Minibinder design against a Eubacterium SpoVT-AbrB domain-containing protein

A phenylalanine near the end of the target chain stood out in a mostly helical site, where it shared the surface with leucine, methionine, tyrosine and several acidic residues. The target was a SpoVT-AbrB domain-containing protein from Eubacterium, or possibly one domain of it.

Target sequence: MRIKIRKRAQITIPGEIMQALLLKEGDELELTIKNRVICLTLVSETETKQRQKVSASKRESRVKSGMMPVPLVFLCFGGFSVYCHGVTMGVASKKAKELLALLLLQNGKPLSKKVIAELLWPNKMPQKSMACFYKTNQYLKNIPGFNEVLPLINSGGALSLDMSRIYSDINEFSQLLRQAPTIENRRRMLLLYQGRLFQNETFEWLSSQEAYFDMEYLEAAEWLIREYKSHNLIQEAQKYISLIFEE

Starting minibinder, 69 residues: MSESTRKKIERLIKREEKRFKESLDKFFEYLIKKIKNGKYEIPESTIEFLERLFKAFISKIRLIIISFA

Predicted structure:
Amino acid sequence: MRIKIRKRAQITIPGEIMQALLLKEGDELELTIKNRVICLTLVSETETKQRQKVSASKRESRVKSGMMPVPLVFLCFGGFSVYCHGVTMGVASKKAKELLALLLLQNGKPLSKKVIAELLWPNKMPQKSMACFYKTNQYLKNIPGFNEVLPLINSGGALSLDMSRIYSDINEFSQLLRQAPTIENRRRMLLLYQGRLFQNETFEWLSSQEAYFDMEYLEAAEWLIREYKSHNLIQEAQKYISLIFEE
Amino acid sequence: MSESTRKKIERLIKREEKRFKESLDKFFEYLIKKIKNGKYEIPESTIEFLERLFKAFISKIRLIIISFA
């Protein structure tokens, strides 16, 4: 989905996005800029999340509406979804998904091609695993529409993603984690964590990363609940308790 | 503490214990499989994963306590 910047720097949020996110005229959105990404967040985020959960489609409701177009959006908590220009993209190759997942977890840090090959094909000789890596990398470059937007950075023996040209819920979660805790940033972390990292994927290297994010999610939840209780906001604390334990 | 709250706490603790045991079983199955395949160097990340698994379980139990106490 695309929108144009109009006269006087105005944008129009499409009506289907307004309805999908339960936004209405007069609602306030907080505008932030992170690595060339414009983020628009509803000021009353708790009500928006509750309305979206009642509507029962958690996966696609995390995609921010009204943002400047970022061609690639990766949603990695609770599954593995790829959106190219707002349209769901299927990546049929399991190994190509694995390569993308590995690079996303680095949050833009370069990863050695040899290490990638060893992780993806641990039972192959090094020459064979490297050949498999190059075939997988070529497969990604040949997916129609994907090759024009996938911001791979090839630096000698290492590969990375240009995080300024994509959106990743992993990257946003990691950035919020590094901030001093506030009610706002910990609420956002809980919203992003819609389920286990790459849920239903069978990557052999996944278990430790899955556990890491689960631990950080639970620590954020504990902090938030304690913070609400310390301000005698028991109803807010109870809402998040119910959310976390799916009650 | 009310009877309904006690039952809720018991249910949540039992659920998290079961989930923890399942995760632990999967971890040991993975480790045994690596040993059988002749890959017996245990990387540092394996120990780190085990530590994180225990920390996540402890955090779940702590969260139940602070949420309903």

All structures and binding outcomes here were predicted by computation, and none came from an assay. Each design was made from the current lead, initially the starting sequence, which could not be placed reliably on the target.

1. K8I/L63F replaced a lysine in binder helix 1 and a leucine in helix 2, neither with known contacts. As long as both mutations were included, the binder was predicted to underperform the current lead. Its placement remained uncertain, and the effects of the two could not be separated.

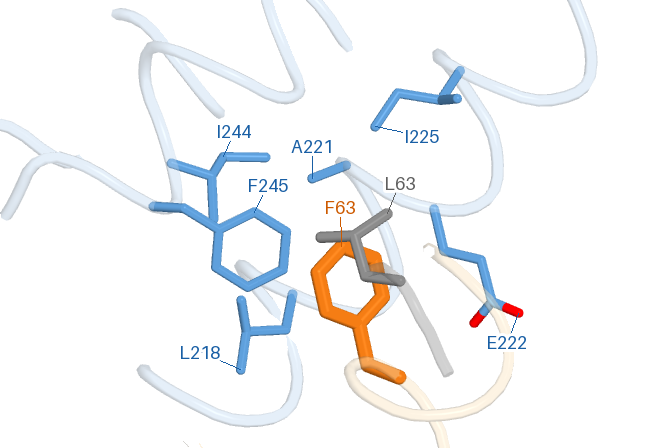
L63F near target Leu218, Glu222, Ile225 and Phe245, with the old side chain gray, the new one orange and target residues blue. Only one of the repeated predictions is pictured each time, with dashes for its possible hydrogen bonds; a bond that most other predictions lack is treated as absent in the text.

2. E16Q swapped a helix 1 glutamate, its partners unknown, for the neutral amide. Against the target, the variant was computed to perform worse than the current lead. No dependable contacts emerged to explain why.

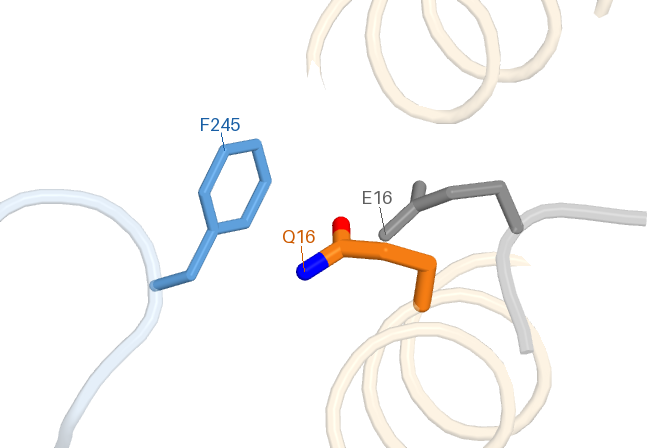
E16Q with target Phe245.

3. F49Y/L63P changed two hydrophobic helix 2 residues whose contacts were unresolved. The pair was expected to leave the binder less able to bind than the current lead. No clear binding mode appeared. Proline may have disrupted the helix, but neither mutation was tested alone.

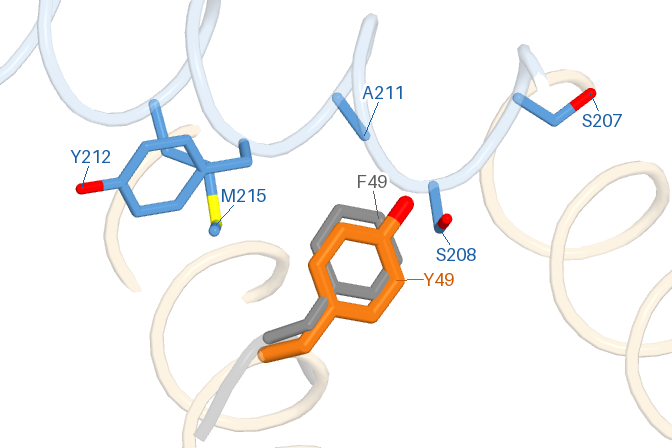
F49Y near target Ser207, Ser208 and Ala211, with the old binder laid onto the new pose.

4. E16V/R62Y removed a charged residue from each helix, again without known partners. With these mutations, predicted binding fell below that of the current lead. The modelled complex was too uncertain to suggest a cause.

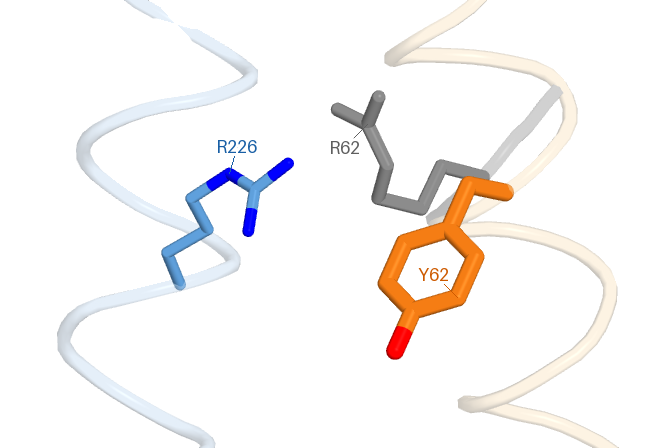
R62Y near target Arg226, with the old binder laid onto the new pose.

5. K39Q/I66K neutralized a loop lysine and put a charge in place of a helix 2 isoleucine, neither yet located against the target. The variant performed worse than the current lead in the predictions. It too lacked a settled position, leaving the loss unexplained.

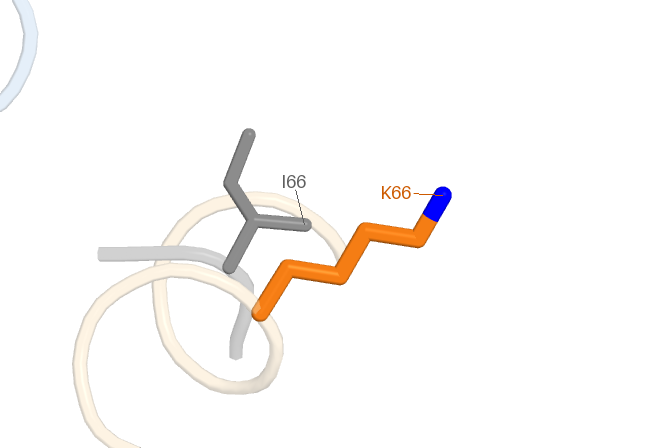
I66K, with the old binder laid onto the new pose and no target residue close enough to draw.

6. S59V replaced a small polar residue in helix 2 that had no assignable contacts. The mutation was predicted to leave the binder better able to bind, and this design became the current lead. The binder now took a defined position, with Val59 against target Leu218. A nonpolar partner for that leucine probably helped seat the helix.

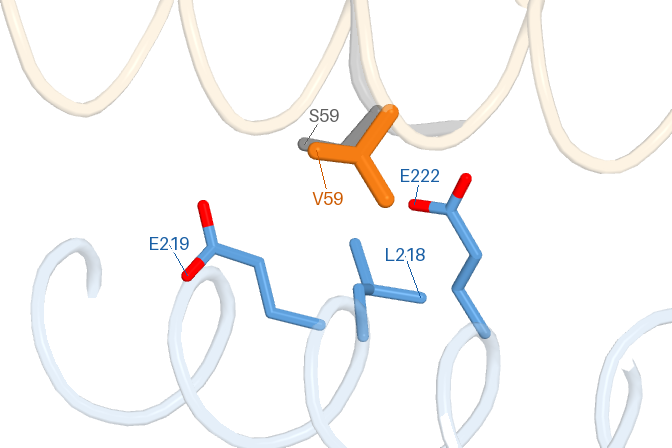
S59V with target Leu218, Glu219 and Glu222.

7. L63F, this time alone, enlarged a leucine that rested on target Glu222 and Phe245. With it included, the binder was expected to fall far short of the current lead. The defined binding mode disappeared, suggesting that a rigid ring fitted poorly where the smaller leucine had sat.

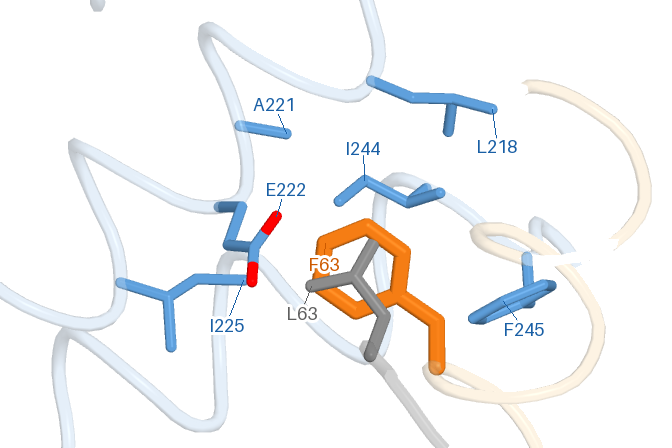
L63F among target Leu218, Ala221, Glu222, Ile225, Ile244 and Phe245.

8. L12K changed a helix 1 leucine that touched target Phe245. The variant was computed to perform on par with the current lead and was not kept. Lys12 formed a salt bridge with target Glu247, and binder Val59 gained contact with target Glu222. These gains may have offset the lost hydrophobic contact.

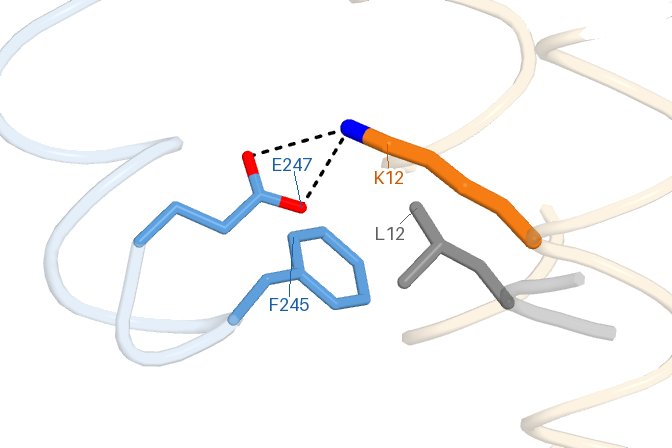
L12K with target Phe245 and Glu247.

9. R52E/L63F combined the same change at Leu63 with a charge reversal in helix 2. Binder Arg52 had hydrogen-bonded to target Ser208, including its backbone, and lain against Ala211 and Tyr212. The pair was predicted to leave the binder far less able to bind than the current lead. Reliable placement was lost again. Since L63F alone had done similar damage, the effect of Glu52 remained unclear.

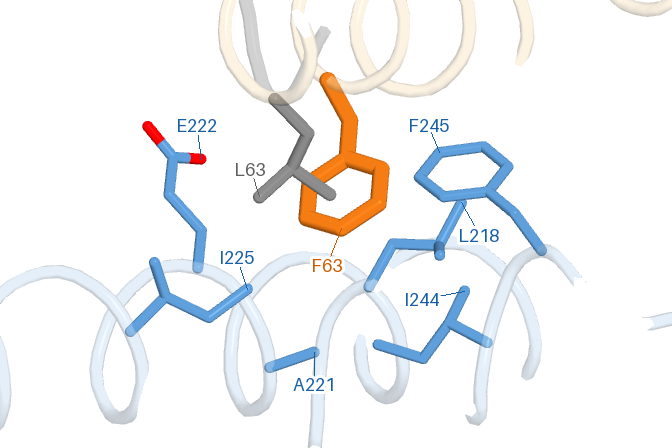
L63F with target Leu218, Glu222, Ile244 and Phe245.

10. F49Y/R52Y put tyrosines about a turn apart in helix 2. Phe49 had touched target Ser207, Ser208 and Ala211, beside the hydrogen bonds from binder Arg52 to Ser208. With both tyrosines included, the binder was predicted to outbind the current lead by a wide margin, and it took over that role. Tyr49 kept the same neighbours, while Tyr52 gave up the hydrogen bonds and lay across target Ala211, Tyr212 and Met215. An aromatic ring on this largely nonpolar patch plausibly explained the gain, although neither mutation was isolated.

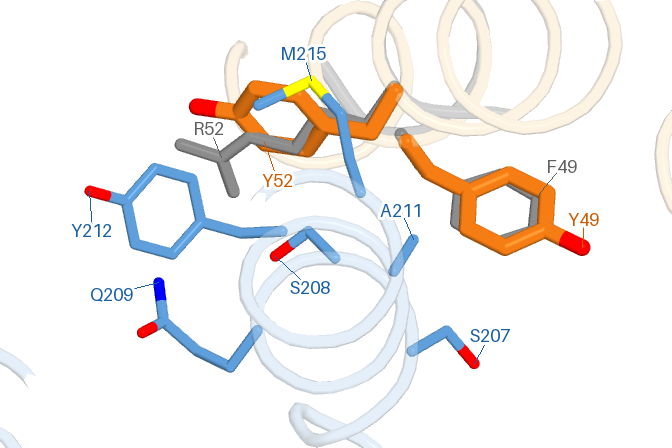
F49Y/R52Y with target Ser207, Ser208, Ala211, Tyr212 and Met215.

11. S45N lengthened a helix 2 serine that only grazed target Ser208. Against the target, the variant was modelled as level with the current lead, which stayed in place. Asn45 made fuller contact with Ser208, apparently adding little at the rim of the interface.

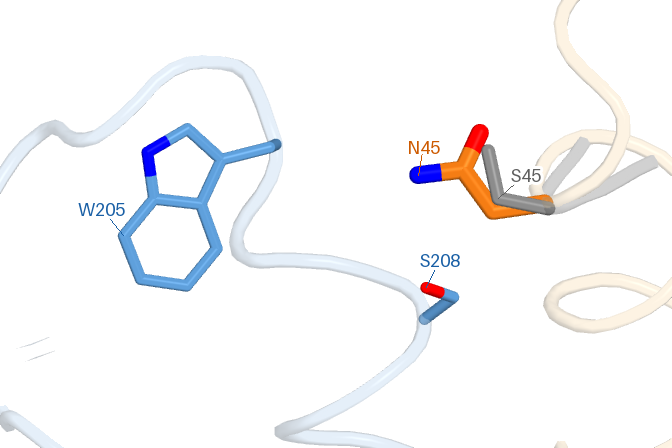
S45N with target Trp205 and Ser208.

12. K60W/L63F introduced large rings into helix 2, where Lys60 had leaned on target Leu218, and Leu63 on Glu222 and Phe245. The pair was expected to leave the binder much less able to bind than the current lead. Trp60 touched target Leu218 and Phe245, and Phe63 reached Ala221, Glu222, Ile225, Ile244 and Phe245. However, binder Arg15 lost its hydrogen bond to the Phe245 backbone, binder Ile66 left target Arg226, and binder Arg19 came near the like-charged target Arg196. The added bulk may have shifted the binder at the expense of other contacts. The share due to Trp60 was unknown.

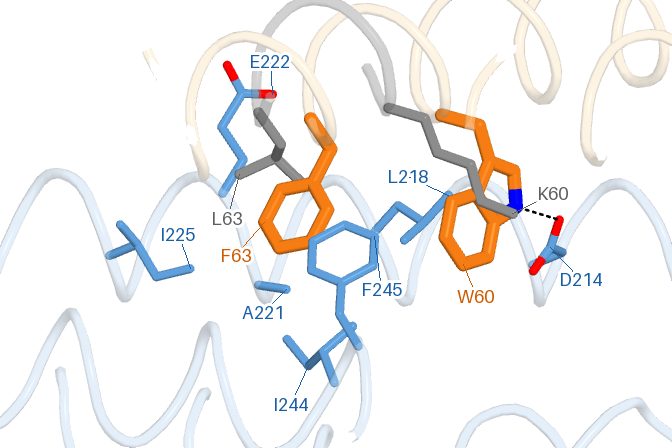
K60W/L63F with target Leu218, Ala221, Glu222, Ile225, Ile244 and Phe245.

13. V59I/K60R made conservative changes to Val59, by now against target Leu218, Glu219 and Glu222, and to Lys60, against Leu218. With both included, predicted binding tracked the current lead closely, and neither was retained. Both new residues kept the old contacts. Arg60 also formed a salt bridge with target Asp214 but approached target Arg196, so attraction and repulsion may have cancelled.

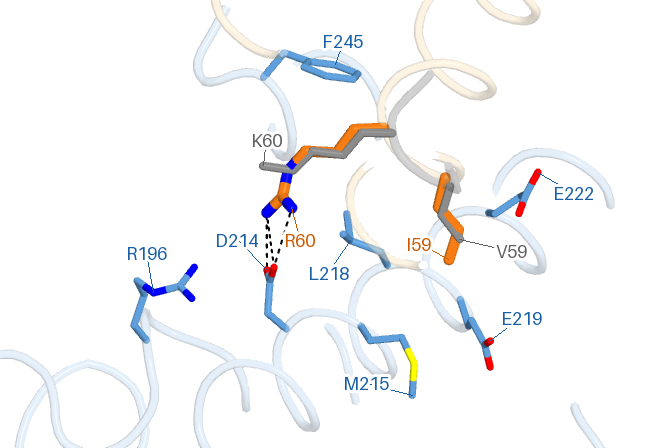
V59I/K60R with target Arg196, Asp214, Leu218, Glu219 and Glu222.

14. A56I enlarged a helix 2 alanine that touched target Met215. The variant was computed to perform better than the current lead and replaced it. Ile56 reached target Ala211 and Asp214 as well as Met215, probably filling space that alanine had left empty. Binder Tyr52, Leu63 and Ile66 gained contact with target Ser208, Leu218 and Glu222, respectively, although binder Arg15 lost its hydrogen bond to the target Phe245 backbone.

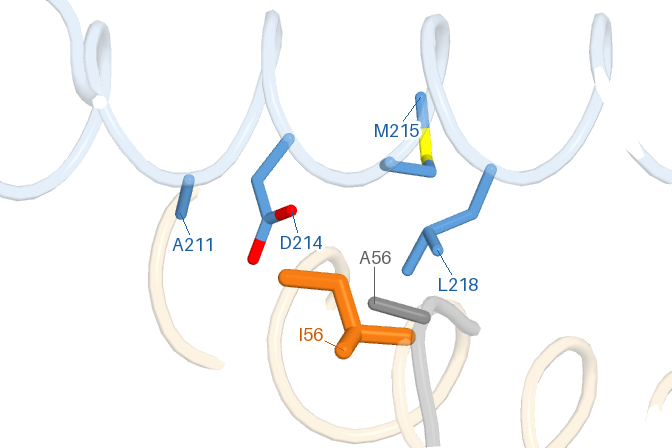
A56I with target Ala211, Asp214, Met215 and Leu218.

15. S45N/I65F changed the serine brushing target Ser208 and a helix 2 isoleucine with no lasting target partner. The pair was predicted to leave the binder about as able to bind as the current lead and was set aside. Neither new side chain engaged the target consistently, which probably explained the indifference. Binder Tyr52 lost touch with target Ser208, as did binder Val59 with target Glu222.

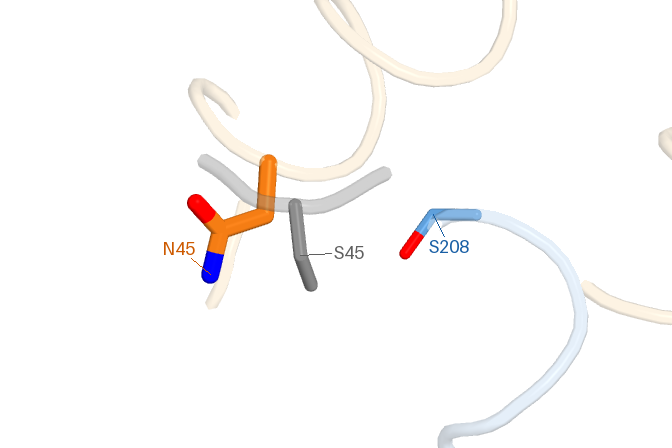
S45N with target Ser208.

16. S45N was tried alone on the Ile56 background, where Ser45 still skimmed target Ser208. With it included, the binder was expected to track the current lead closely, and the lead was unchanged. Asn45 only brushed Ser208. Binder Tyr52 slipped from that serine, and binder Val59 and Ile66 from target Glu222, at no evident cost.

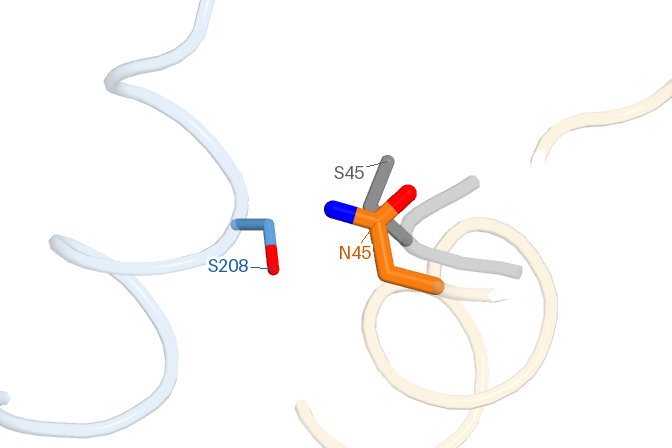
S45N beside target Ser208.

The best design overall was design 14, carrying F49Y/R52Y/A56I/S59V. It was predicted to bind far better than the start, through a confidently modelled interface.

Final sequence: MSESTRKKIERLIKREEKRFKESLDKFFEYLIKKIKNGKYEIPESTIEYLEYLFKIFIVKIRLIIISFA

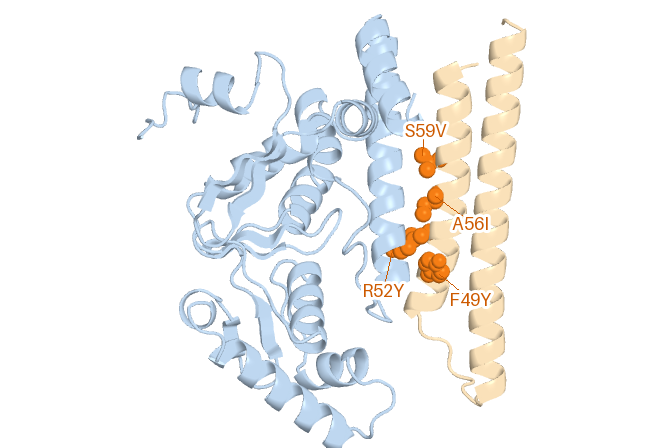
The final complex, with the target pale blue, the binder pale orange and side chains that differ from the start as orange spheres.

The predictions favored a largely hydrophobic stripe along binder helix 2. At one end, Tyr49 and Tyr52, introduced together, covered target Ser207, Ser208, Ala211, Tyr212 and Met215. In the middle, branched aliphatic residues each improved on small ones, with Ile56 against target Ala211, Asp214 and Met215, and Val59 against Leu218, Glu219 and Glu222. Farther along, binder Leu63, Ile64 and Phe68 joined Leu12 from helix 1 around target Phe245, while binder Ile66 met target Ile225 and Arg226. Salt bridges from binder Lys8 to target Glu247 and from binder Arg62 to target Glu222 flanked this stripe.

The clearest change to avoid was phenylalanine in place of binder Leu63, and proline there also appeared in a poorer design. Both designs that replaced binder Glu16 fared worse, for unresolved reasons. Asparagine at binder position 45 and designs with new salt bridges from positions 12 or 60 brought no clear gain. Predicted binding was best served by tyrosines at 49 and 52, branched nonpolar side chains at 56 and 59, and leucine kept at 63.